Designing a helical binder for a Pseudomonas DUF4352 protein

The target is a DUF4352 domain-containing protein from Pseudomonas, and the sequence here may be just one domain of it. Its site is built from loops, where exposed hydrophobic side chains lie among charged and polar ones. The binder is an 82-residue miniprotein with three helices.

Target sequence: MYVTTYLKGLEEKRVGMQAQVGYFDVTVNDCTLSNSIDTGNRFTALKPDADARYLTVNATFKNTDNEGRLPFEGSLIIRKDGKDYKFDTTESVMSEGYGIRLRSLNPFIKLTTKIVYRVPNELSGDVYWKPGRNAEDKRLWCTRLPSA

Starting design: NHHNKEAENRKMLRELQQIYEMLEKALIGPRPDPKEAKKLYQQFQKVVKKKEDRDDDDNEEIDQAIKQIRPLIKMLAKKANQ

The predicted pose of the binder on its target:
């Protein structure tokens, strides 16, 4: 029916959206923007960068499989002027609460963590996060990234 | 030989996870001895070579682990030399 199809198109821009990707239910809890990340350790902190900002995805991974599995950190996608810009590389923040840190999750165990992307100042627009490796995997709403 | 490949992949992933854990401790803790940093680098390279010597290694978790360890090795080398 027309109403059902129309409503599906309207849901995509809010946090809390979940995707089942491989062995995991994955949820974006929030996405935040910062100029630096202070970890209390200068070797693991992310210093200010005049050319970029840090976008931090706070996400929850739940293992829905019957064996221990390692979650995928995902890719950031920024849509500017109708083009998608994809970021597959995350920043290494060696602090509790950041990254997967190569930790397998036992069945039904959840991990909530922060995944950090360095995004250039040239980019603004709608931000999505894709917790899967395949082109067809769902992408989840993250935030609106303002002009620098 | 599907079962043998799976067992080899699980062992290799565990080795990479152990390397990551040691890197984590070294990066968070006091300034490491350059000899310890070199030892971790050599241990990692041994695992990478083991993976490269296999004909049809197509394990996404192992690839992910190697990708995540490389920048930490570089960070540790920098920390050890300061």
């Amino acid at each position: 029916m027309y109403v059902t199809t129309y409503l599906k198109g309207l849901e995509e821009k809010r946090v809390g959206m979940q995707a089942q990707v491989g062995y995991f239910d994955v949820t974006v809890n929030d996405c935040t923007l910062s100029n630096s990340i202070d970890t209390g350790n200068r070797f693991t902190a992310l210093k200010p960068d005049a050319d970029a900002r840090y976008l931090t995805v706070n996400a929850t991974f739940k293992n829905t499989d019957n064996e221990g599995r390692l979650p995928f950190e995902g890719s950031l996608i920024i849509r500017k002027d109708g083009k998608d810009y994809k970021f597959d590389t995350t920043e290494s923040v060696m602090s509790e609460g950041y990254g997967i840190r190569l930790r397998s999750l036992n069945p039904f165990i959840k991990l909530t963590t922060k995944i950090v992307y360095r995004v250039p100042n040239e980019l603004s627009g709608d931000v999505y996060w894709k917790p899967g490796r395949n082109a067809e995997d769902k992408r989840l709403w993250c935030t609106r990234l303002p002009s620098a | 030989n599907h079962h043998n490949k799976e067992a080899e992949n699980r062992k290799m992933l565990r080795e990479l996870q152990q390397i990551y854990e040691m890197l984590e401790k070294a990066l968070i803790g006091p300034r490491p001895d350059p000899k310890e940093a070199k030892k971790l680098y050599q241990q990692f390279q041994k695992v990478v070579k083991k993976k490269e010597d296999r004909d049809d290694d197509d394990n996404e978790e192992i690839d992910q682990a190697i990708k995540q360890i490389r920048p930490l090795i570089k960070m540790l080398a920098k920390k050890a030399n300061q």

All the structures and changes in binding described here come from computation, with none measured at the bench.

At the start, the binder's first helix lays Gln17, Tyr20 and Glu24 along the target's Met94, Arg101, Leu102 and Ser104. Its third helix runs past the target's Leu70, Glu73, Leu102 and Arg133, ending near Phe43. Each candidate is made from the best design so far and compared with it.

The first candidate puts methionine in place of Gln17, asparagine in place of Gln68 and leucine in place of Ile69. The combination is predicted to be severely damaging. All three original residues touch the target's Leu102, with Gln17 also hydrogen bonding to the target's Ser104 and Gln68 to its Glu73. Methionine cannot replace glutamine's polar bonds, and asparagine has less reach, but the variant has no reliable placement in which to check either explanation.

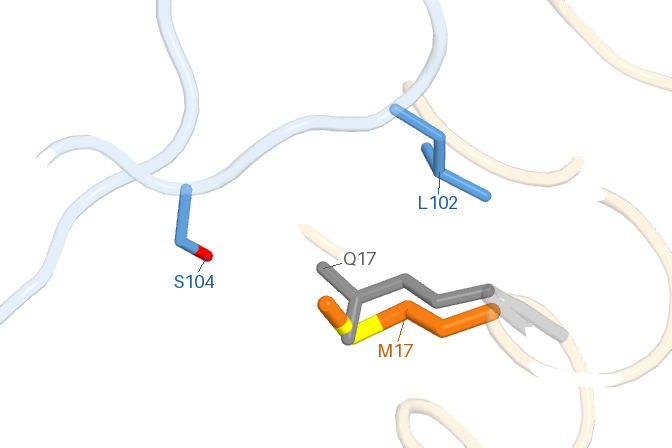
Methionine in place of Gln17 near the target's Leu102 and Ser104, with the old side chain gray, the new one orange and target residues blue. The close-ups each come from a single predicted structure, whose polar contacts are dashed; the discussion ignores those that don't recur across predictions.

Next come tyrosine in place of Lys51 and glutamate in place of both Gln64 and Gln68. These are computed to be favorable and are carried forward. Position 51 makes no lasting contact either way. Gln64 hydrogen bonds to the target's Arg133 and Pro71 backbone, whereas Glu64 forms a salt bridge with Arg133 and adds Phe72 to its packing against Leu70. That may be the gain, though it is not isolated. Glu68 still rests on the target's Leu102 but trades a hydrogen bond to Glu73 for an awkward pairing of like charges.

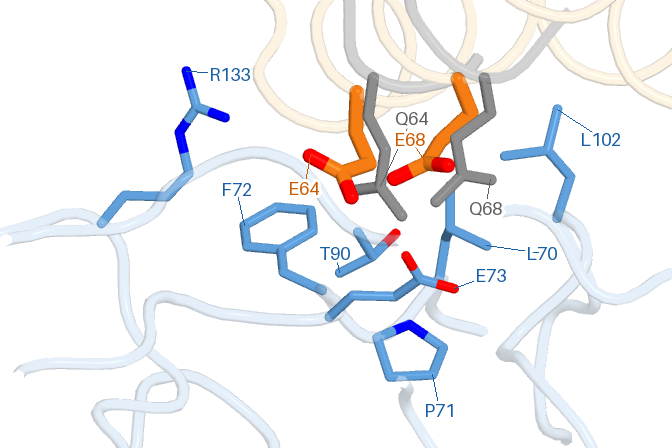
Glutamate in place of Gln64 and Gln68, with the target's Leu70, Phe72, Glu73, Leu102 and Arg133.

Valine in place of Leu27, with arginine in place of Glu64, is predicted to be highly damaging. The shorter valine loses leucine's contact with the target's Met94. Arg64 keeps the packing on the target's Phe72 and bonds to the Pro71 backbone, but brings a positive charge up to Arg133, plausibly turning attraction into repulsion. The binder's Glu61 and Lys67 also lose their hydrogen bonds to the target backbone.

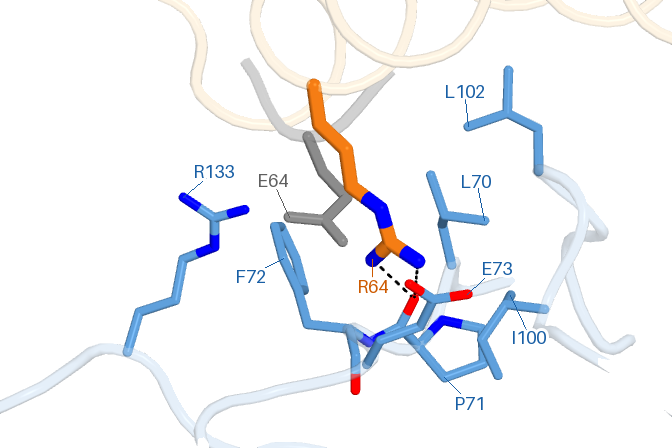
Arginine in place of Glu64, among the target's Leu70, Pro71, Phe72 and Arg133.

With tyrosine in place of both Glu61 and Lys67, the result is computed to be strongly unfavorable. Glu61 hydrogen bonds to the backbone of the target's Leu70, and Lys67 to that of Asp88. Both bonds disappear. Tyr61 lies against the target's Leu70 and Phe72, and Tyr67 bonds to Thr89, but these new contacts apparently fail to compensate.

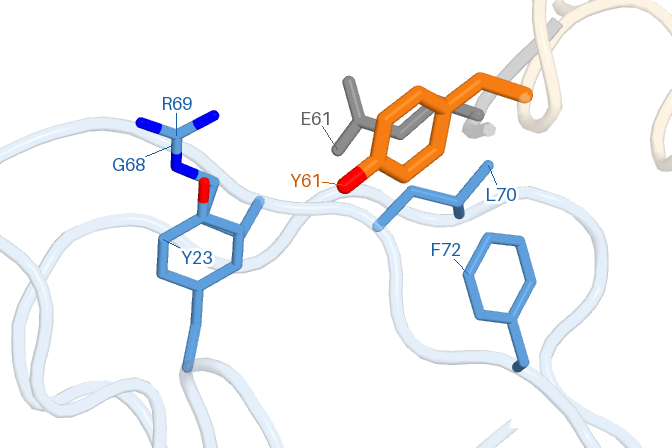
Tyrosine in place of Glu61, beside the target's Arg69, Leu70 and Phe72.

Another candidate has serine in place of Leu13 and histidine in place of Glu61, and is predicted to be very damaging. Leu13 only grazes the target's Leu70 and Ser104, and serine makes no lasting contact. His61 stays against the target's Leu70 without the backbone bond. The binder's Gln17 also loses its bonds to the target's Leu102 and Ser104, so polar anchoring seems to suffer on both helices.

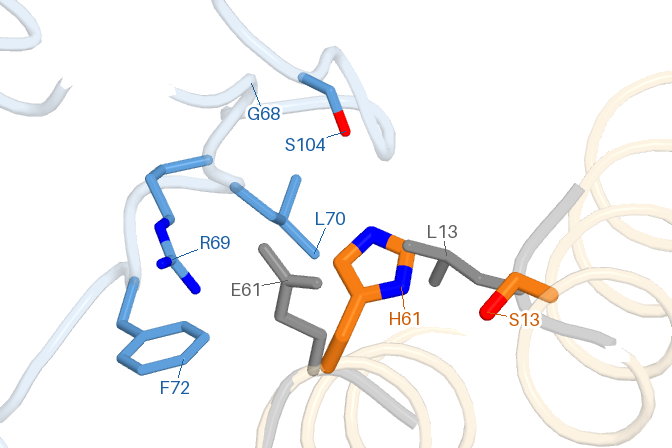
Histidine in place of Glu61 and serine in place of Leu13, with the target's Leu70, Phe72 and Ser104.

Isoleucine in place of Gln17, phenylalanine in place of Gly29 and arginine in place of Glu68 are together computed to be unfavorable. Arg68 looks attractive, forming a salt bridge with the target's Glu73 and a hydrogen bond to Thr90. Ile17, however, keeps only the packing on the target's Leu102 and gives up glutamine's hydrogen bonds, which may outweigh that gain. Phe29, in a binder loop, loses glycine's faint contact with the target's Phe43.

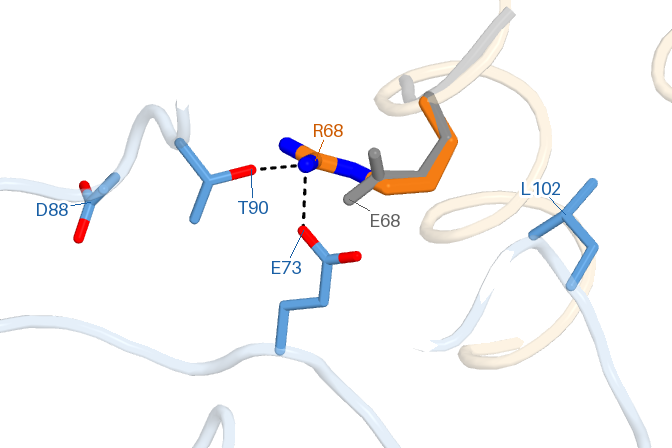
Arginine in place of Glu68, with the target's Glu73, Thr90 and Leu102.

The next set is isoleucine in place of Leu27, tryptophan in place of Glu60 and leucine in place of Glu68. It is predicted to be damaging. Ile27 merely brushes the target's Met94, and Trp60 packs against the same target residues as the glutamate, Phe72 and Arg133. Leu68 removes the like-charge pairing but leaves the target's Leu102 and rests on charged Glu73, a poor partner for a hydrocarbon. The binder's Asp63 takes over the Arg133 salt bridge from Glu64.

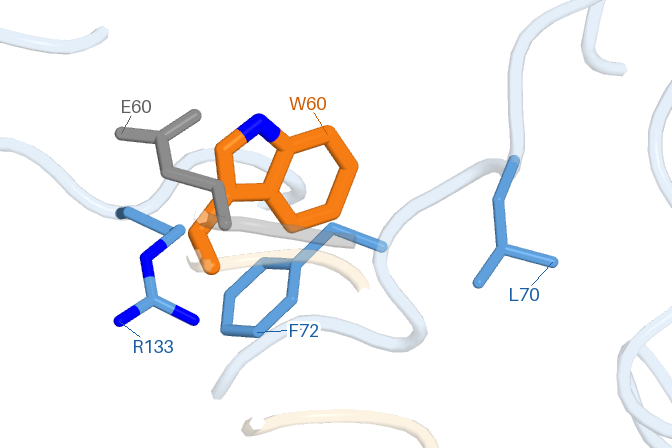
Tryptophan in place of Glu60, with the target's Leu70, Phe72 and Arg133.

Phenylalanine in place of Leu27 and aspartate in place of Glu61 are computed to be unfavorable as a pair. Phe27 keeps the contact with the target's Met94 and adds a bond from its backbone to Asn41. Asp61 loses the bond to the target's Leu70 backbone and pairs with Arg133, while the binder's Glu64 loses its own bridge to that arginine. Since tyrosine and histidine also lose the backbone bond, position 61 probably needs glutamate's length as well as its carboxylate.

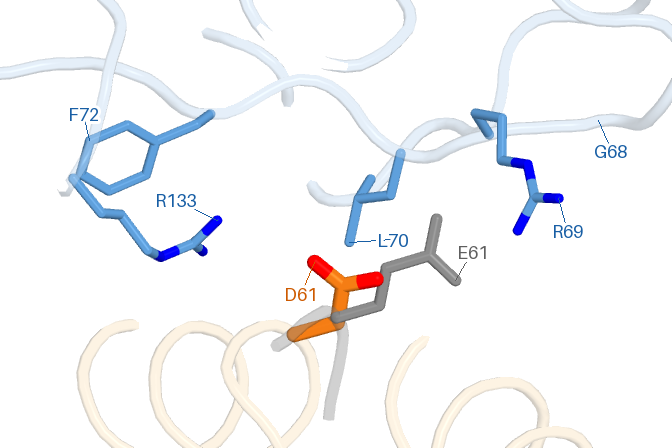
Aspartate in place of Glu61, near the target's Leu70, Phe72 and Arg133.

A candidate with tyrosine in place of Glu24, proline in place of Gly29 and histidine in place of Leu72 is predicted to be damaging. Tyr24 still lies against the target's Met94 and Arg101 but cannot keep the salt bridge to that arginine, a likely cost. Pro29 stays clear of the target. His72 packs on the target's Ser92 and Met94, which leucine only skims, and hydrogen bonds to the serine, yet that does not rescue the set.

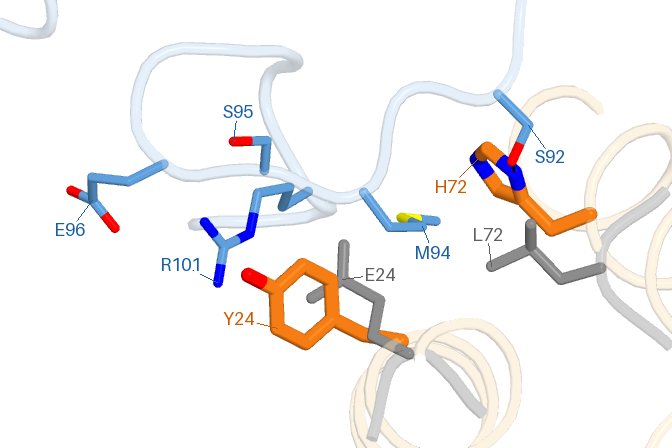
Tyrosine in place of Glu24 and histidine in place of Leu72, with the target's Ser92, Met94 and Arg101.

Putting lysine in place of Leu16, isoleucine in place of Tyr20 and tyrosine in place of Leu72 is computed to be deeply unfavorable. Tyr20 spreads its ring over the target's Arg101 and Leu102, while Leu16 lightly touches Leu102 and Leu72 skims Ser92 and Met94. Losing the ring and bringing a charge near that hydrophobic patch could both hurt, but the variant's position is too uncertain to tell.

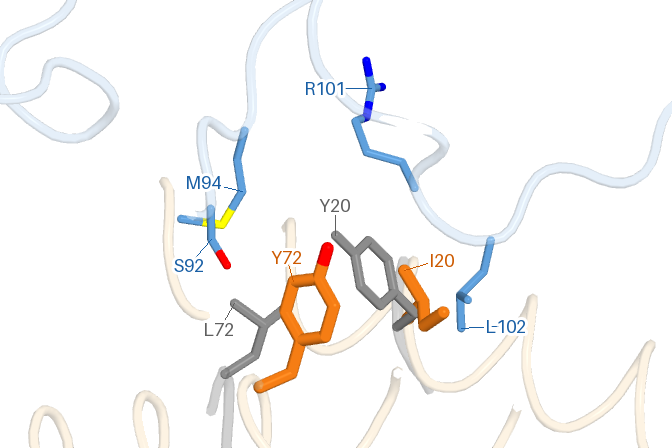
Isoleucine in place of Tyr20 and tyrosine in place of Leu72, laid onto the earlier pose beside the target's Ser92, Met94, Arg101 and Leu102.

Tyrosine in place of Gln17, leucine in place of Asp63 and valine in place of Ala65 are predicted to be severely damaging. Again there is no dependable model of the complex. Asp63 has only a glancing contact with the target's Arg133, but Gln17 and Ala65 both sit against its Leu102. Larger side chains might crowd that leucine, and tyrosine is unlikely to reproduce the bonds of glutamine's amide.

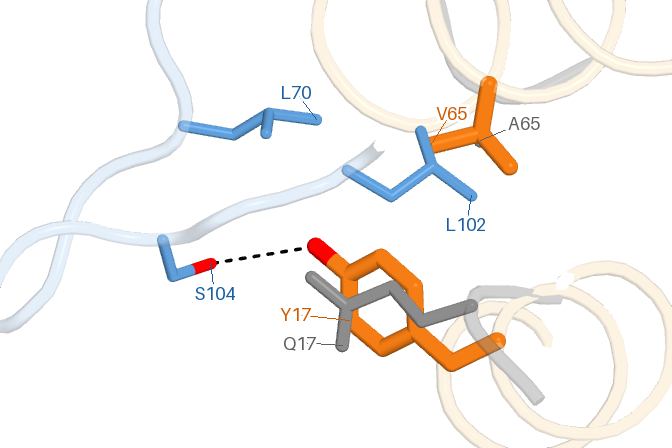
Tyrosine in place of Gln17 and valine in place of Ala65, with the target's Leu70, Leu102 and Ser104.

Alanine in place of Glu21, together with lysine in place of Pro71, is predicted to be advantageous, and both join the best design so far. Neither original residue holds the target, nor does Ala21. Lys71 forms a salt bridge with the target's Glu73 and hydrogen bonds to the side chain and backbone of Thr90, while the binder's Met75 settles against the target's Ser92. The lysine is the likelier contributor. It may offset the neighboring negative charge of the binder's Glu68, and removing a proline may also steady the third helix.

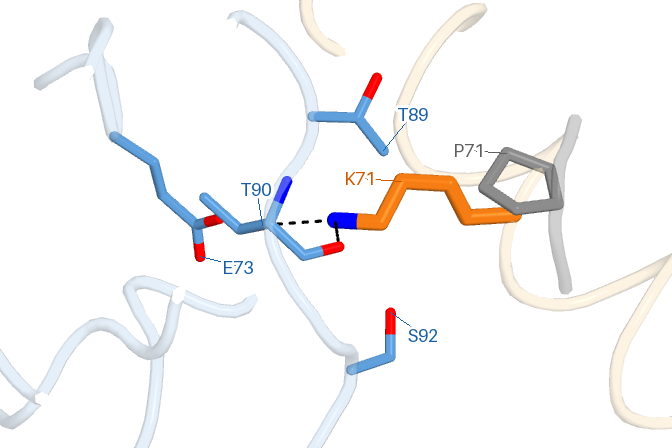
Lysine in place of the binder's Pro71, with the target's Glu73, Thr90 and Ser92.

Asparagine in place of Gln17 and arginine in place of Tyr20 are computed to be strongly unfavorable. No convincing bound arrangement emerges, so the reasons are guesses. Asparagine keeps the amide but may fall short of the target's Leu102 backbone and Ser104. Arginine would put a positive charge where the tyrosine ring meets the target's Arg101.

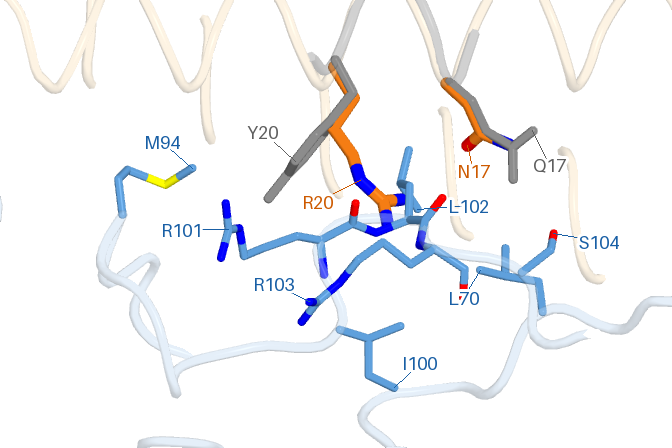
Arginine in place of Tyr20 and asparagine in place of Gln17, laid onto the earlier pose with the target's Arg101, Leu102 and Ser104.

Alanine in place of His3, lysine in place of Arg10 and glutamate in place of Asp63 are predicted to be tolerated, with no clear change, and are not kept. Position 3 makes no lasting contact, and Lys10 preserves arginine's salt bridge to the target's Glu67. Glu63 gains a bridge to the target's Arg133 without evident benefit, perhaps because the binder's Glu64 already supplies one.

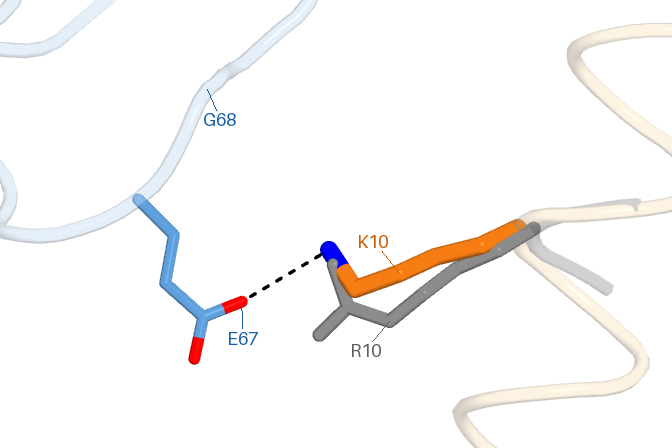
Lysine in place of Arg10, beside the target's Glu67 and Gly68.

Lysine in place of Arg10 returns with alanine in place of Lys35, and the pair is computed to be about neutral, leaving the best design so far unchanged. Position 35, on the second helix, does not engage the target. The bridge to the target's Glu67 survives again, suggesting that either basic side chain serves at position 10.

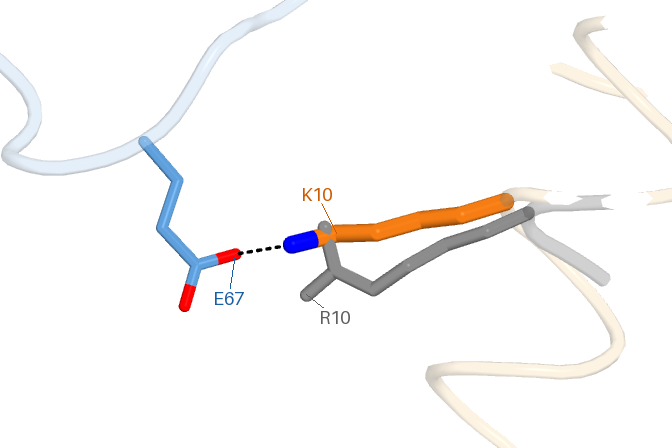
Lysine in place of Arg10, with the target's Glu67.

Aspartate in place of Tyr20, phenylalanine in place of Pro30 and aspartate in place of Glu64 are predicted to be damaging. Asp20 still touches the target's Leu102 but loses Arg101. Asp64 keeps the bridge to the target's Arg133 but no longer packs on Leu70 or Phe72, and the binder's Glu60 and Glu61 lose Phe72 too. Phe30 improves on proline's slight contact with the target's Phe43, apparently too little to repay the lost packing.

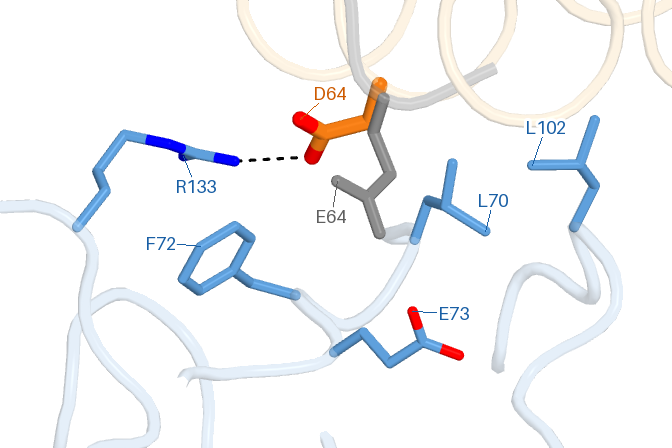
Aspartate in place of Glu64, with the target's Leu70, Phe72 and Arg133.

The best design overall therefore carries Ala21, Tyr51, Glu64, Glu68 and Lys71. It is predicted to be far more favorable than the start, and its interface is modelled with confidence.

Final design: NHHNKEAENRKMLRELQQIYAMLEKALIGPRPDPKEAKKLYQQFQKVVKKYEDRDDDDNEEIDEAIKEIRKLIKMLAKKANQ

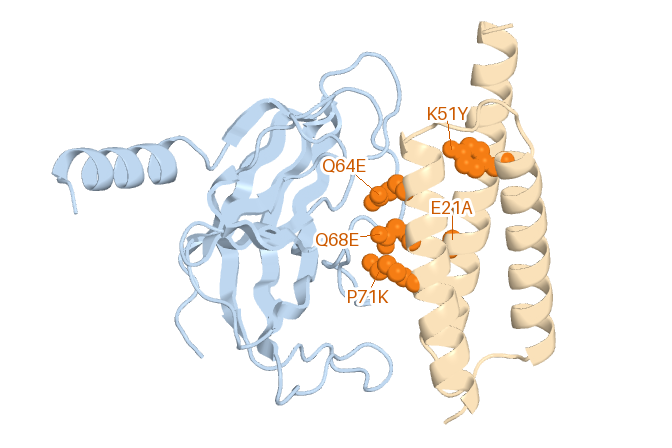
The whole final complex, with the target pale blue, the binder pale orange and side chains that differ from the start as orange spheres.

Because substitutions came in groups, the preferences at single positions remain inferences. On the binder's first helix, the predictions favor glutamine at 17 to bond with the target's Leu102 backbone and Ser104, tyrosine at 20 over Arg101 and Leu102, glutamate at 24 against Arg101, and leucine at 27 on Met94. Either arginine or lysine at 10 suits the target's Glu67.

On the third helix, they favor glutamates at 60, 61 and 64, long enough to pack around the target's Leu70 and Phe72, with 61 bonding to the backbone and 64 pairing with Arg133. They also favor a small residue at 65 against the target's Leu102, lysine at 67 for the Asp88 backbone, and lysine at 71 for Glu73 and Thr90. Glutamate at 68 is accommodated despite its charge, though never shown to help alone. The predictions argue against shortening these polar side chains, trading their hydrogen bonds for bulk, or facing the target's arginines with positive charge.